The target was a carrier domain-containing protein from Streptomyces, possibly one domain of it: MNIREEVVTVLRGIGFRDDELTDGTVLAADLGIDSTELVEIVVALEQHFGIRVDMDEEGAFRTFGDLVACADRLMSVREG

The starting binder was a nanobody (VHH), numbered sequentially along its chain: EVQLVESGGGLVQAGGSLRLSCVASGIILDGLILAWYRQPPGNERDWVATILLSIKRYADSVKGRFTVSRDNAKNTLYLQMNSLEPEDTATYYCWDHDNDIWGQGTLVTVSS

This is the structural model for those sequences.
Amino acid sequence: MNIREEVVTVLRGIGFRDDELTDGTVLAADLGIDSTELVEIVVALEQHFGIRVDMDEEGAFRTFGDLVACADRLMSVREG
Amino acid sequence: EVQLVESGGGLVQAGGSLRLSCVASGIILDGLILAWYRQPPGNERDWVATILLSIKRYADSVKGRFTVSRDNAKNTLYLQMNSLEPEDTATYYCWDHDNDIWGQGTLVTVSS
Repeated sequence: MNIREEVVTVLRGIGFRDDELTDGTVLAADLGIDSTELVEIVVALEQHFGIRVDMDEEGAFRTFGDLVACADRLMSVREG
Repeated sequence: EVQLVESGGGLVQAGGSLRLSCVASGIILDGLILAWYRQPPGNERDWVATILLSIKRYADSVKGRFTVSRDNAKNTLYLQMNSLEPEDTATYYCWDHDNDIWGQGTLVTVSS
């Protein structure tokens, strides 16, 4: 499973372009994602991967790379 | 069996309005990533709008004129199209991203 490509698949489904989604892409400033929308995107990722994200424990998701890293880590733990 | 059925297309004069509907059966739309695409004659299918819970996103060409919405009680996705232009002429499709299911399409023709 390519975690990054699966995260891209979810965000593309929401309407983001591939060229907008780099590890340094700032979710709020570059994509216009507010805090409510971020929660909804995280929920969509939870459903896609079959994982549970504790947003208090994971801290702030500032960039697209943060979402990928979170998903990658949680998928490794779930498999263990 | 899961089906998405679009309706509401037709012929409309420029400046007019139409509301498209996409009724789902065999699946509950609430919480899904749902989208409208359109395919102009002789062209590729282009993204129009997407809804996920409170998130609504639009292609630049339709911002301010189109509104996507969902009525969970009716299990129906809507696209309200205002200030229509001839360039909006296309077959419009609804898409369930999560299950990769498309409707059959509904034709919208905007005359000048």

The site comprised two helical stretches of the target, one running through T9 to I14 and the other from E37 onward, together with the loop residues G15 and F16. At the start, the binder's I33 in CDR1 lay against target G13 and I14, and its framework W47 against target G15. CDR2 covered target I14, F16, E37, E40 and I41, while H97 in CDR3 reached target T9 and G13. All structures and binding effects described here were computed, and none was measured.

The first candidate, H97→N, was predicted to shift binding unfavorably when placed in the starting design. The histidine had hydrogen-bonded to the backbone of target T9 and rested on G13. With asparagine, no reliable complex could be modelled. The shorter side chain may have been unable to supply that anchor in this arrangement, and the starting design remained the running best.

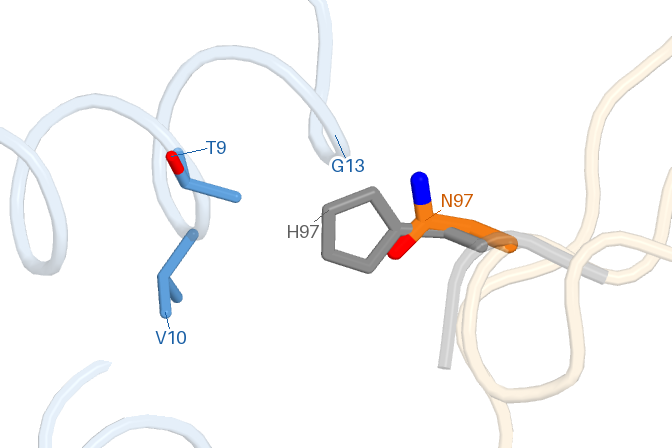
H97→N is shown near target T9, V10 and G13, with the old side chain gray, the new one orange and target residues blue, as in all the close-ups. Each close-up shows one of several predicted models, with close polar atoms joined by dashes; a bond that most other predictions lack is treated as absent in the text.

As a variant of the running best, L53→F in CDR2 was predicted to be a stronger binder. Leucine had touched only target E40, whereas phenylalanine also reached V43, plausibly because its broad ring could cover more of the helix. The binder's R57 gained contact with target G15, including a hydrogen bond to its backbone, while I55 lost a backbone hydrogen bond to target E40. The mutation was carried forward.

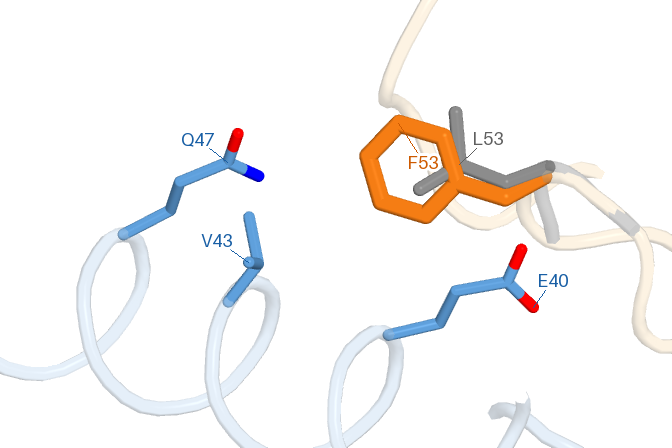
L53→F is shown beside target E40, V43 and Q47.

When introduced into this binder, F53→I greatly impaired predicted binding. Isoleucine kept target E40 but lost V43, and the binder's R57 and I55 reversed the contact changes just described. Hydrophobicity alone was evidently insufficient, which suggested that the ring's size and shape mattered. Phenylalanine stayed.

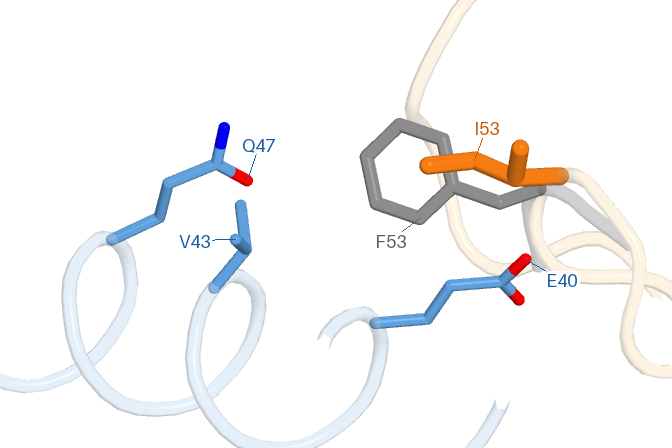
F53→I is shown beside target E40, V43 and Q47.

Placed together in the running best, I33→L, H97→N and D98→Q shifted predicted binding favorably. The binder settled into a different pose. L33 gave up target G13, kept I14, reached A44 and made a backbone hydrogen bond to Q47. N97 left the histidine's partners, target T9 and G13, to hydrogen-bond with H48 and the backbone of A44. Q98 lay against target Q47, where aspartate had found no lasting partner, and framework W47 gained a hydrogen bond to the backbone of target G13.

All three mutations were kept, though none could be credited separately. Asparagine at 97 had been unfavorable alone, so its value appeared to depend on its neighbors and on the pose.

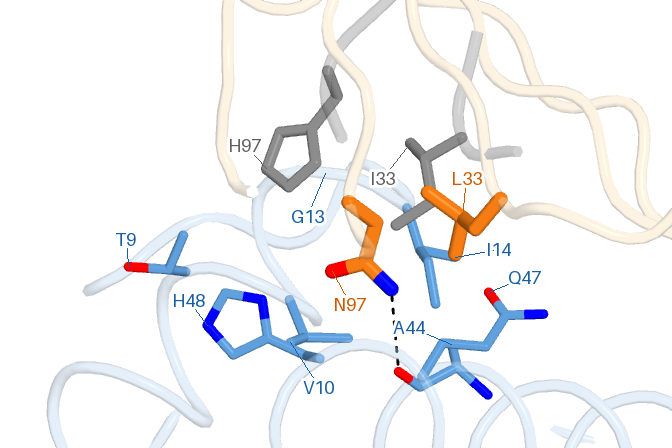
I33→L and H97→N are shown with target T9, V10, G13, I14, A44, Q47 and H48.

The next variant, L32→A in CDR1, was computed to be a much weaker binder. Leucine had leaned on target Q47, but alanine made no persistent contact. The flanking binder residues G31 and L33 also lost their backbone hydrogen bonds to target Q47, and L33 left A44. In this setting, leucine seemed to hold the loop against the helix, and it was retained.

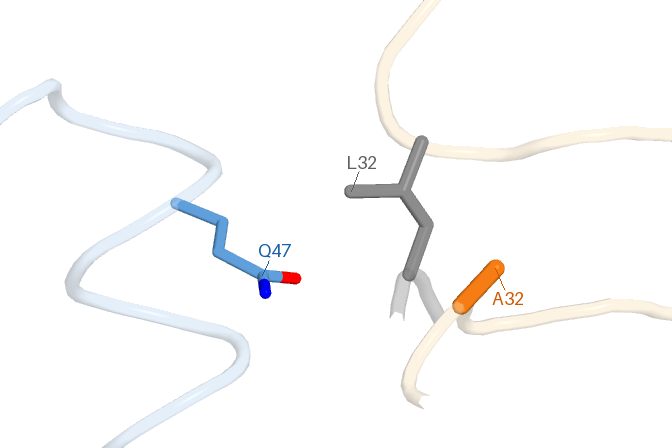
L32→A is shown next to target Q47.

Introducing A35→L, T50→E and L52→T greatly impaired modelled binding. The binder's A35 had grazed target G13, T50 had hydrogen-bonded to the G13 backbone while touching G13 and I14, and L52 had rested on target E40. The variant yielded no dependable structure of the complex. Added bulk and charge near the glycine may have prevented a close approach, but the individual effects could not be separated, and the set was dropped.

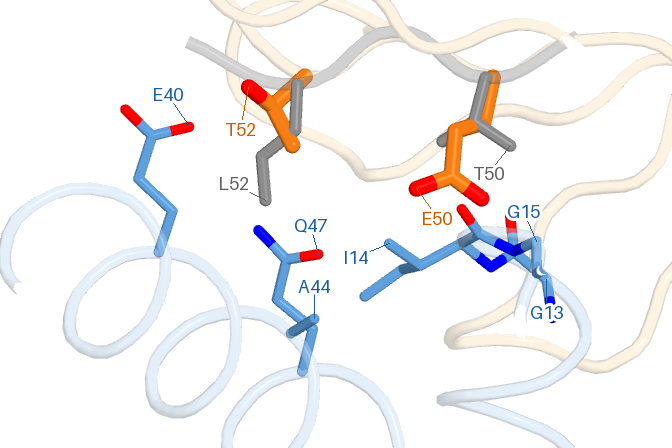
L52→T and T50→E are shown on the earlier design's pose, with target G13, I14, G15, E40, A44 and Q47.

In combination, G31→S, L32→A and T50→S moved predicted binding in a favorable direction. The backbone hydrogen bond from position 31 to target Q47 faded to a light touch, and L33 lost its bond to the same residue, but A32 now made one and Q98 added another. S50 kept the hydrogen bond to the backbone of target G13 without threonine's other contacts with G13 and I14. The binder's L33 and L52 closed onto target G13 and I14, respectively, while S54 lost its hydrogen bonds to target E40.

This candidate became the running best. Alanine at 32, costly alone, was accommodated here, perhaps because the accompanying mutations let its backbone approach the target helix.

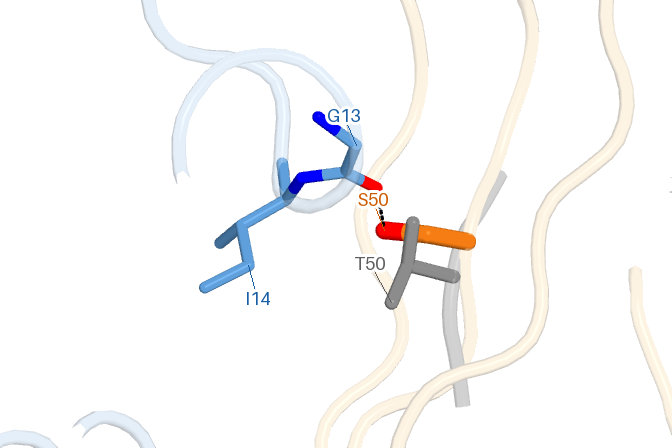
T50→S is shown beside target G13 and I14.

As a variant of the new running best, the candidate with A32→W, L33→I and F53→I was predicted to bind far more weakly. W32 spread over target V43, A44 and Q47, I33 added V10, and I53 still touched E40 and V43. However, the binder's framework residues Y37 and W47 both lost their hydrogen bonds to the backbone of target G13. The extra nonpolar contact may have come at the expense of close seating on the glycine, and the mutations were not kept.

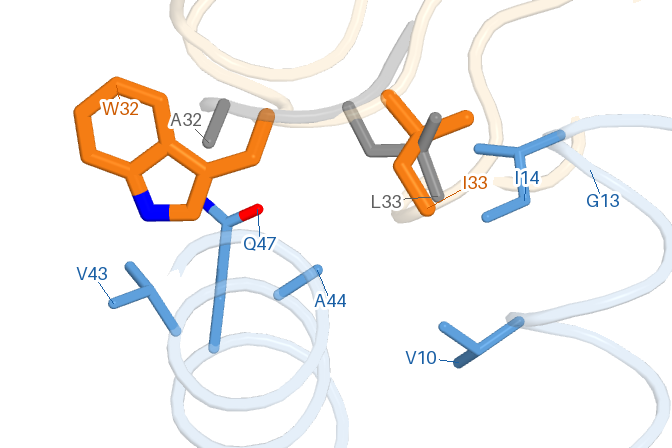
L33→I and A32→W are shown with target V10, G13, I14, V43, A44 and Q47.

When S31→R, L33→F and S50→I were introduced, predicted binding deteriorated sharply. S31 had only brushed target Q47, but L33 had fitted against G13, I14 and A44, and S50 had bonded to the G13 backbone. No trustworthy pose emerged for the variant. Isoleucine lacks serine's hydroxyl, and all three replacements were larger, so a lost hydrogen bond and crowding were both possible causes. The running best was unchanged.

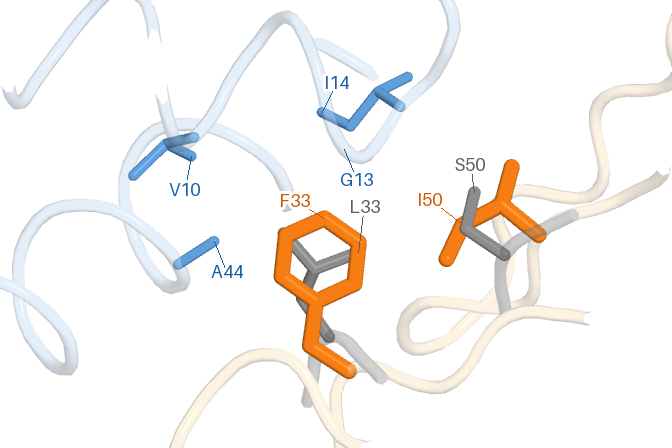
L33→F and S50→I are shown with target V10, G13, I14 and A44.

Placing A32→V, F53→K and D100→K in the running best gave a large unfavorable shift in computed binding. V32 kept the backbone bond to target Q47 and added contact with V43 and A44, but K53 only skimmed the E40 and V43 surface that phenylalanine had covered. In CDR3, K100 removed a like-charge pairing with target E6 yet retained little of aspartate's contact with H48. The binder's Y37 and W95 also lost contacts with target G13. Positive charge near acidic target residues apparently could not offset the poorer fit, and the set was discarded.

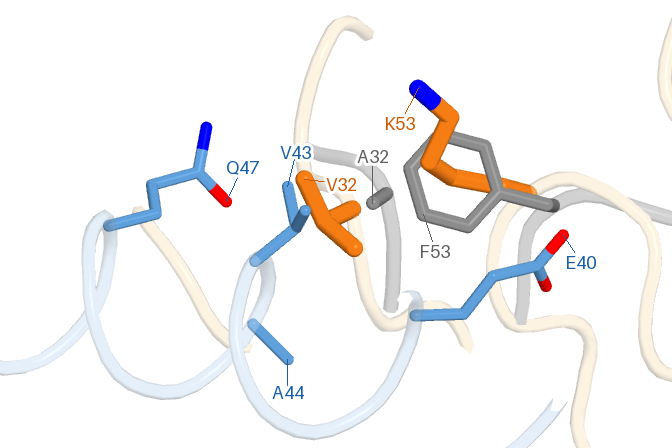
A32→V and F53→K are shown with target E40, V43, A44 and Q47.

The single variant D100→E was predicted to be a much weaker binder. Aspartate had rested against target H48 despite the nearby negative charge of E6. Glutamate, one methylene longer, found no stable contact, and the binder's W95 lost target G13 while L33 gained V10. Since the charge was unchanged, side-chain length and fit were the likelier explanation. Aspartate stayed.

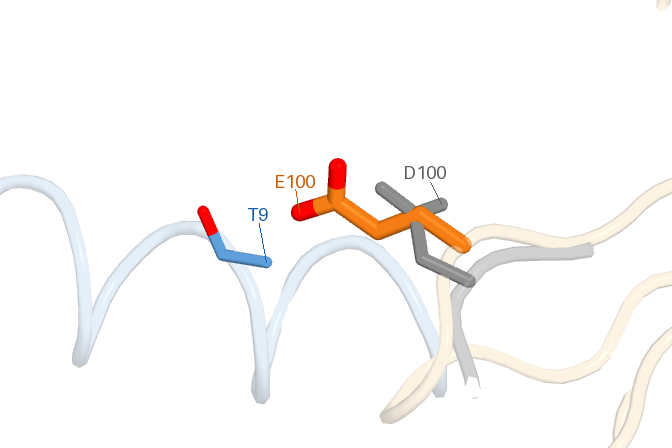
D100→E is shown near target T9, with the old binder laid onto the new pose.

Introduced together, L33→I, F53→I and N97→F severely impaired predicted binding. I33 traded target G13 for V10, and I53 kept E40 and V43 while adding a backbone hydrogen bond to E40. F97 lay against target T9, V10 and H48, without asparagine's hydrogen bonds to A44 and H48. The binder's Y37 and W47 again lost their bonds to target G13. The new contacts seemed a poor exchange for these polar anchors, and none of the mutations was adopted.

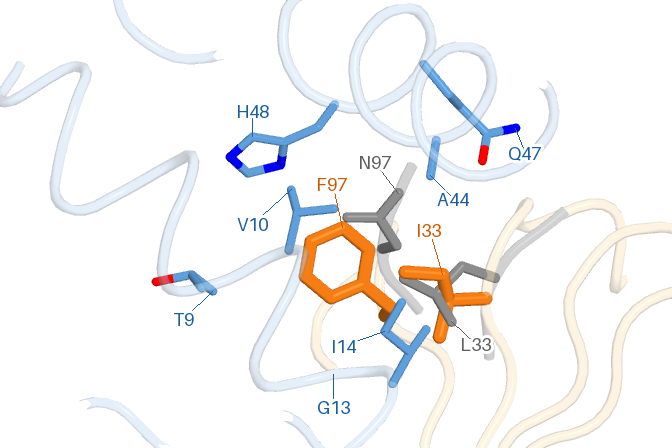
L33→I and N97→F are shown with target T9, V10, G13, I14, A44, Q47 and H48.

In the running best, S50→R, R57→Y and D100→Y shifted modelled binding very unfavorably. The original residues had supplied, respectively, a hydrogen bond to the backbone of target G13, contact with I14 plus a salt bridge to E37, and contact with H48. The variant could not be placed on the target with confidence. Arginine may have been too large for position 50, but with three anchors altered the cause remained open. The set was dropped.

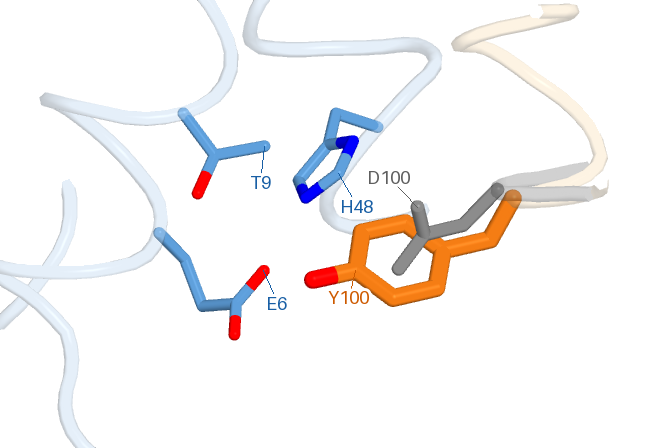
D100→Y is shown on the earlier design's pose, with target E6, T9 and H48.

As a variant of the running best, the reversion S50→T was expected to bind much more weakly. Threonine kept the hydrogen bond to the backbone of target G13 and regained contact with G13 and I14, while the binder's S54 recovered its bonds to target E40. Yet A32 lost its bond to target Q47, L33 left A44, and Y37 lost its bond to G13. A single methyl group appeared enough to disturb the seating of its neighbors. This isolated serine's advantage in the current design, and serine stayed.

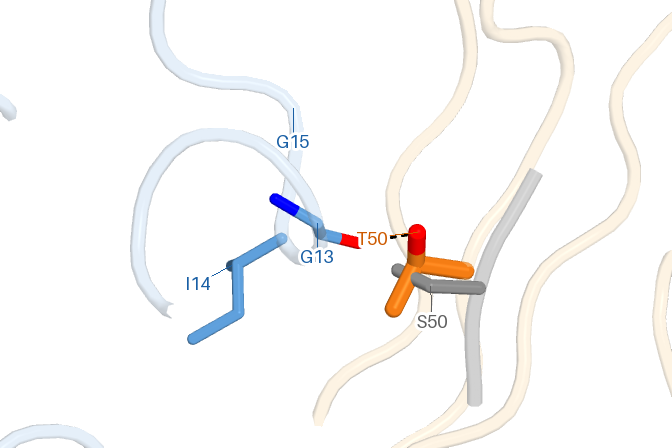
S50→T is shown beside target G13, I14 and G15.

When introduced into this binder, R57→G in CDR2 greatly impaired predicted binding. Arginine had lain along target I14 and formed a salt bridge with E37, and without it no credible complex was obtained. Glycine could make neither side-chain interaction and may also have loosened the backbone. It was not kept.

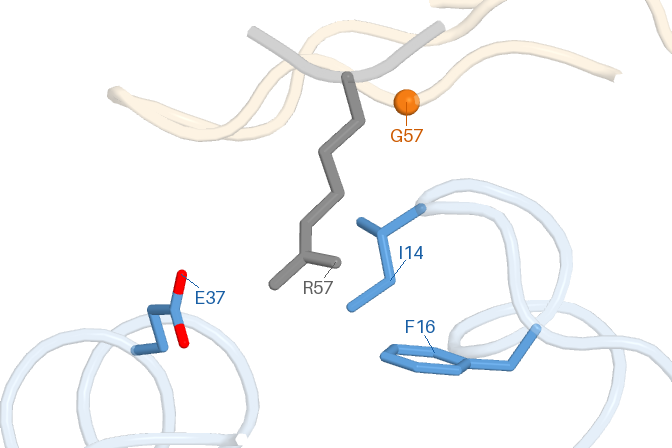
R57→G is shown with target I14, F16 and E37.

Placed at the same position, R57→H left predicted binding about where it was. Histidine preserved the contact with target I14 but made no salt bridge to E37. Taken with the glycine result, this suggested that a side chain covering I14 mattered more than the charge pair. With no clear gain, arginine remained.

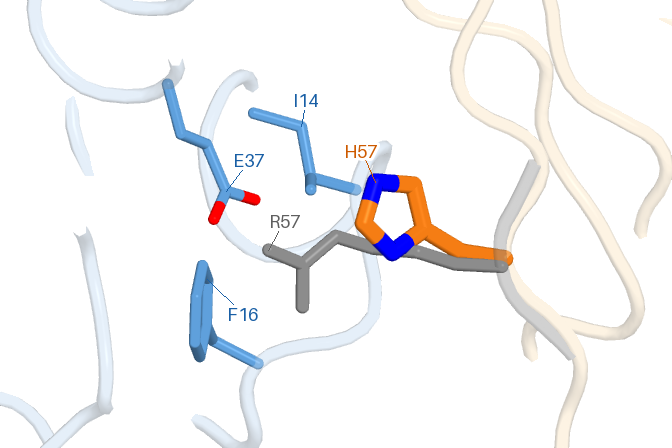
R57→H is shown with target I14, F16 and E37.

The variant S31→N was computed to be a weaker binder. Where serine had only grazed target Q47, N31 made a backbone hydrogen bond to it, but the binder's Q98 lost its own bond to that glutamine. The two loops may have competed for one partner, although the contacts did not show why the exchange was unfavorable. Serine was retained.

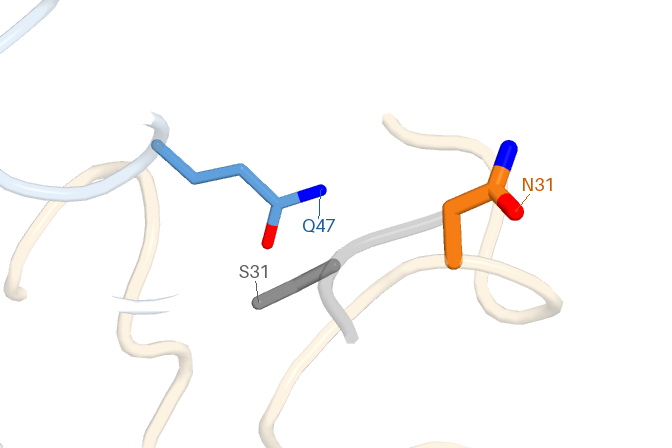
S31→N is shown near target Q47, with the old binder laid onto the new pose.

Introducing I55→M, N97→F and D100→K markedly impaired predicted binding. M55 turned isoleucine's glancing contacts with target E37 and E40 into firmer contact with E37 and I41 and a backbone hydrogen bond to E40. However, F97 touched target G13 in place of asparagine's bonds to A44 and H48, and K100 scarcely met H48. The binder's L33 lost target G13 and A44, and Y37 lost its bond to G13. The gains in CDR2 apparently did not compensate, and the mutations were not kept.

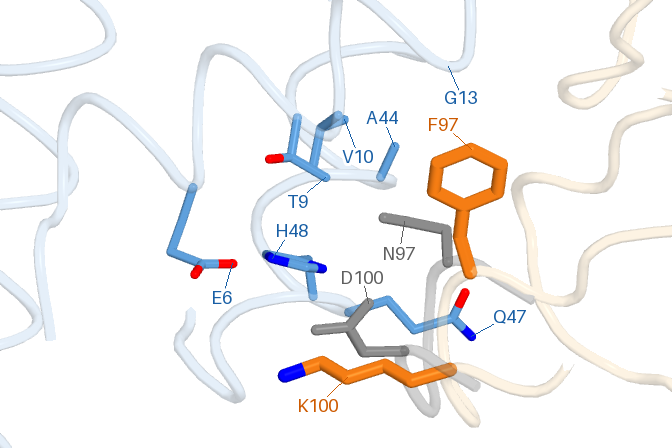
N97→F and D100→K are shown with target E6, T9, V10, G13, A44, Q47 and H48.

The best design overall carried G31→S, L32→A, I33→L, T50→S, L53→F, H97→N and D98→Q. It was predicted to bind far better than the start, through a confidently modelled interface.

Its sequence was: EVQLVESGGGLVQAGGSLRLSCVASGIILDSALLAWYRQPPGNERDWVASILFSIKRYADSVKGRFTVSRDNAKNTLYLQMNSLEPEDTATYYCWDNQNDIWGQGTLVTVSS

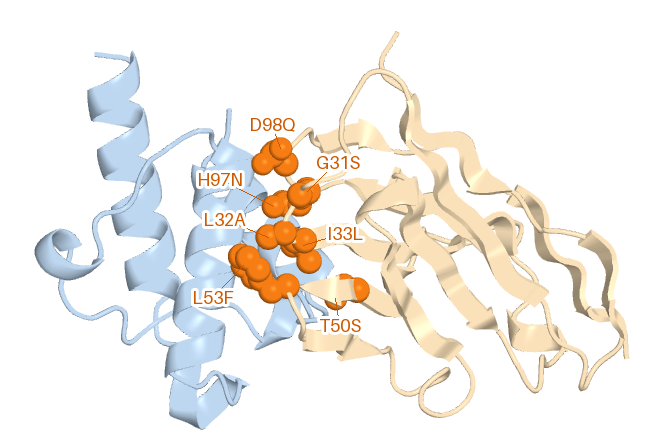
The final complex is shown with the target pale blue, the binder pale orange and the side chains that differ from the start as orange spheres.

The predictions favored a binder seated closely over target G13 and I14. Glycine has no side chain to shield its backbone, which here took hydrogen bonds from the binder's Y37, W47 and S50, with L33 and W95 alongside. Position 50 was best served by a small hydroxyl-bearing residue. Target I14 called for cover from the leucines at 33 and 52 and from a substantial side chain at 57, either arginine or histidine.

On the other helix, the predictions favored an aromatic ring at binder position 53 across target E40 and V43, and polar partners for Q47 and H48. The backbone of A32 and the glutamine at 98 engaged target Q47, while asparagine at 97 and the short aspartate at 100 met H48. The choices at 32 and 97 held only with their accompanying mutations. The changes to avoid were added bulk at 50, isoleucine at 53, glycine at 57, a longer side chain at 100, and combinations that gained nonpolar contact while giving up the hydrogen bonds to target G13 or H48.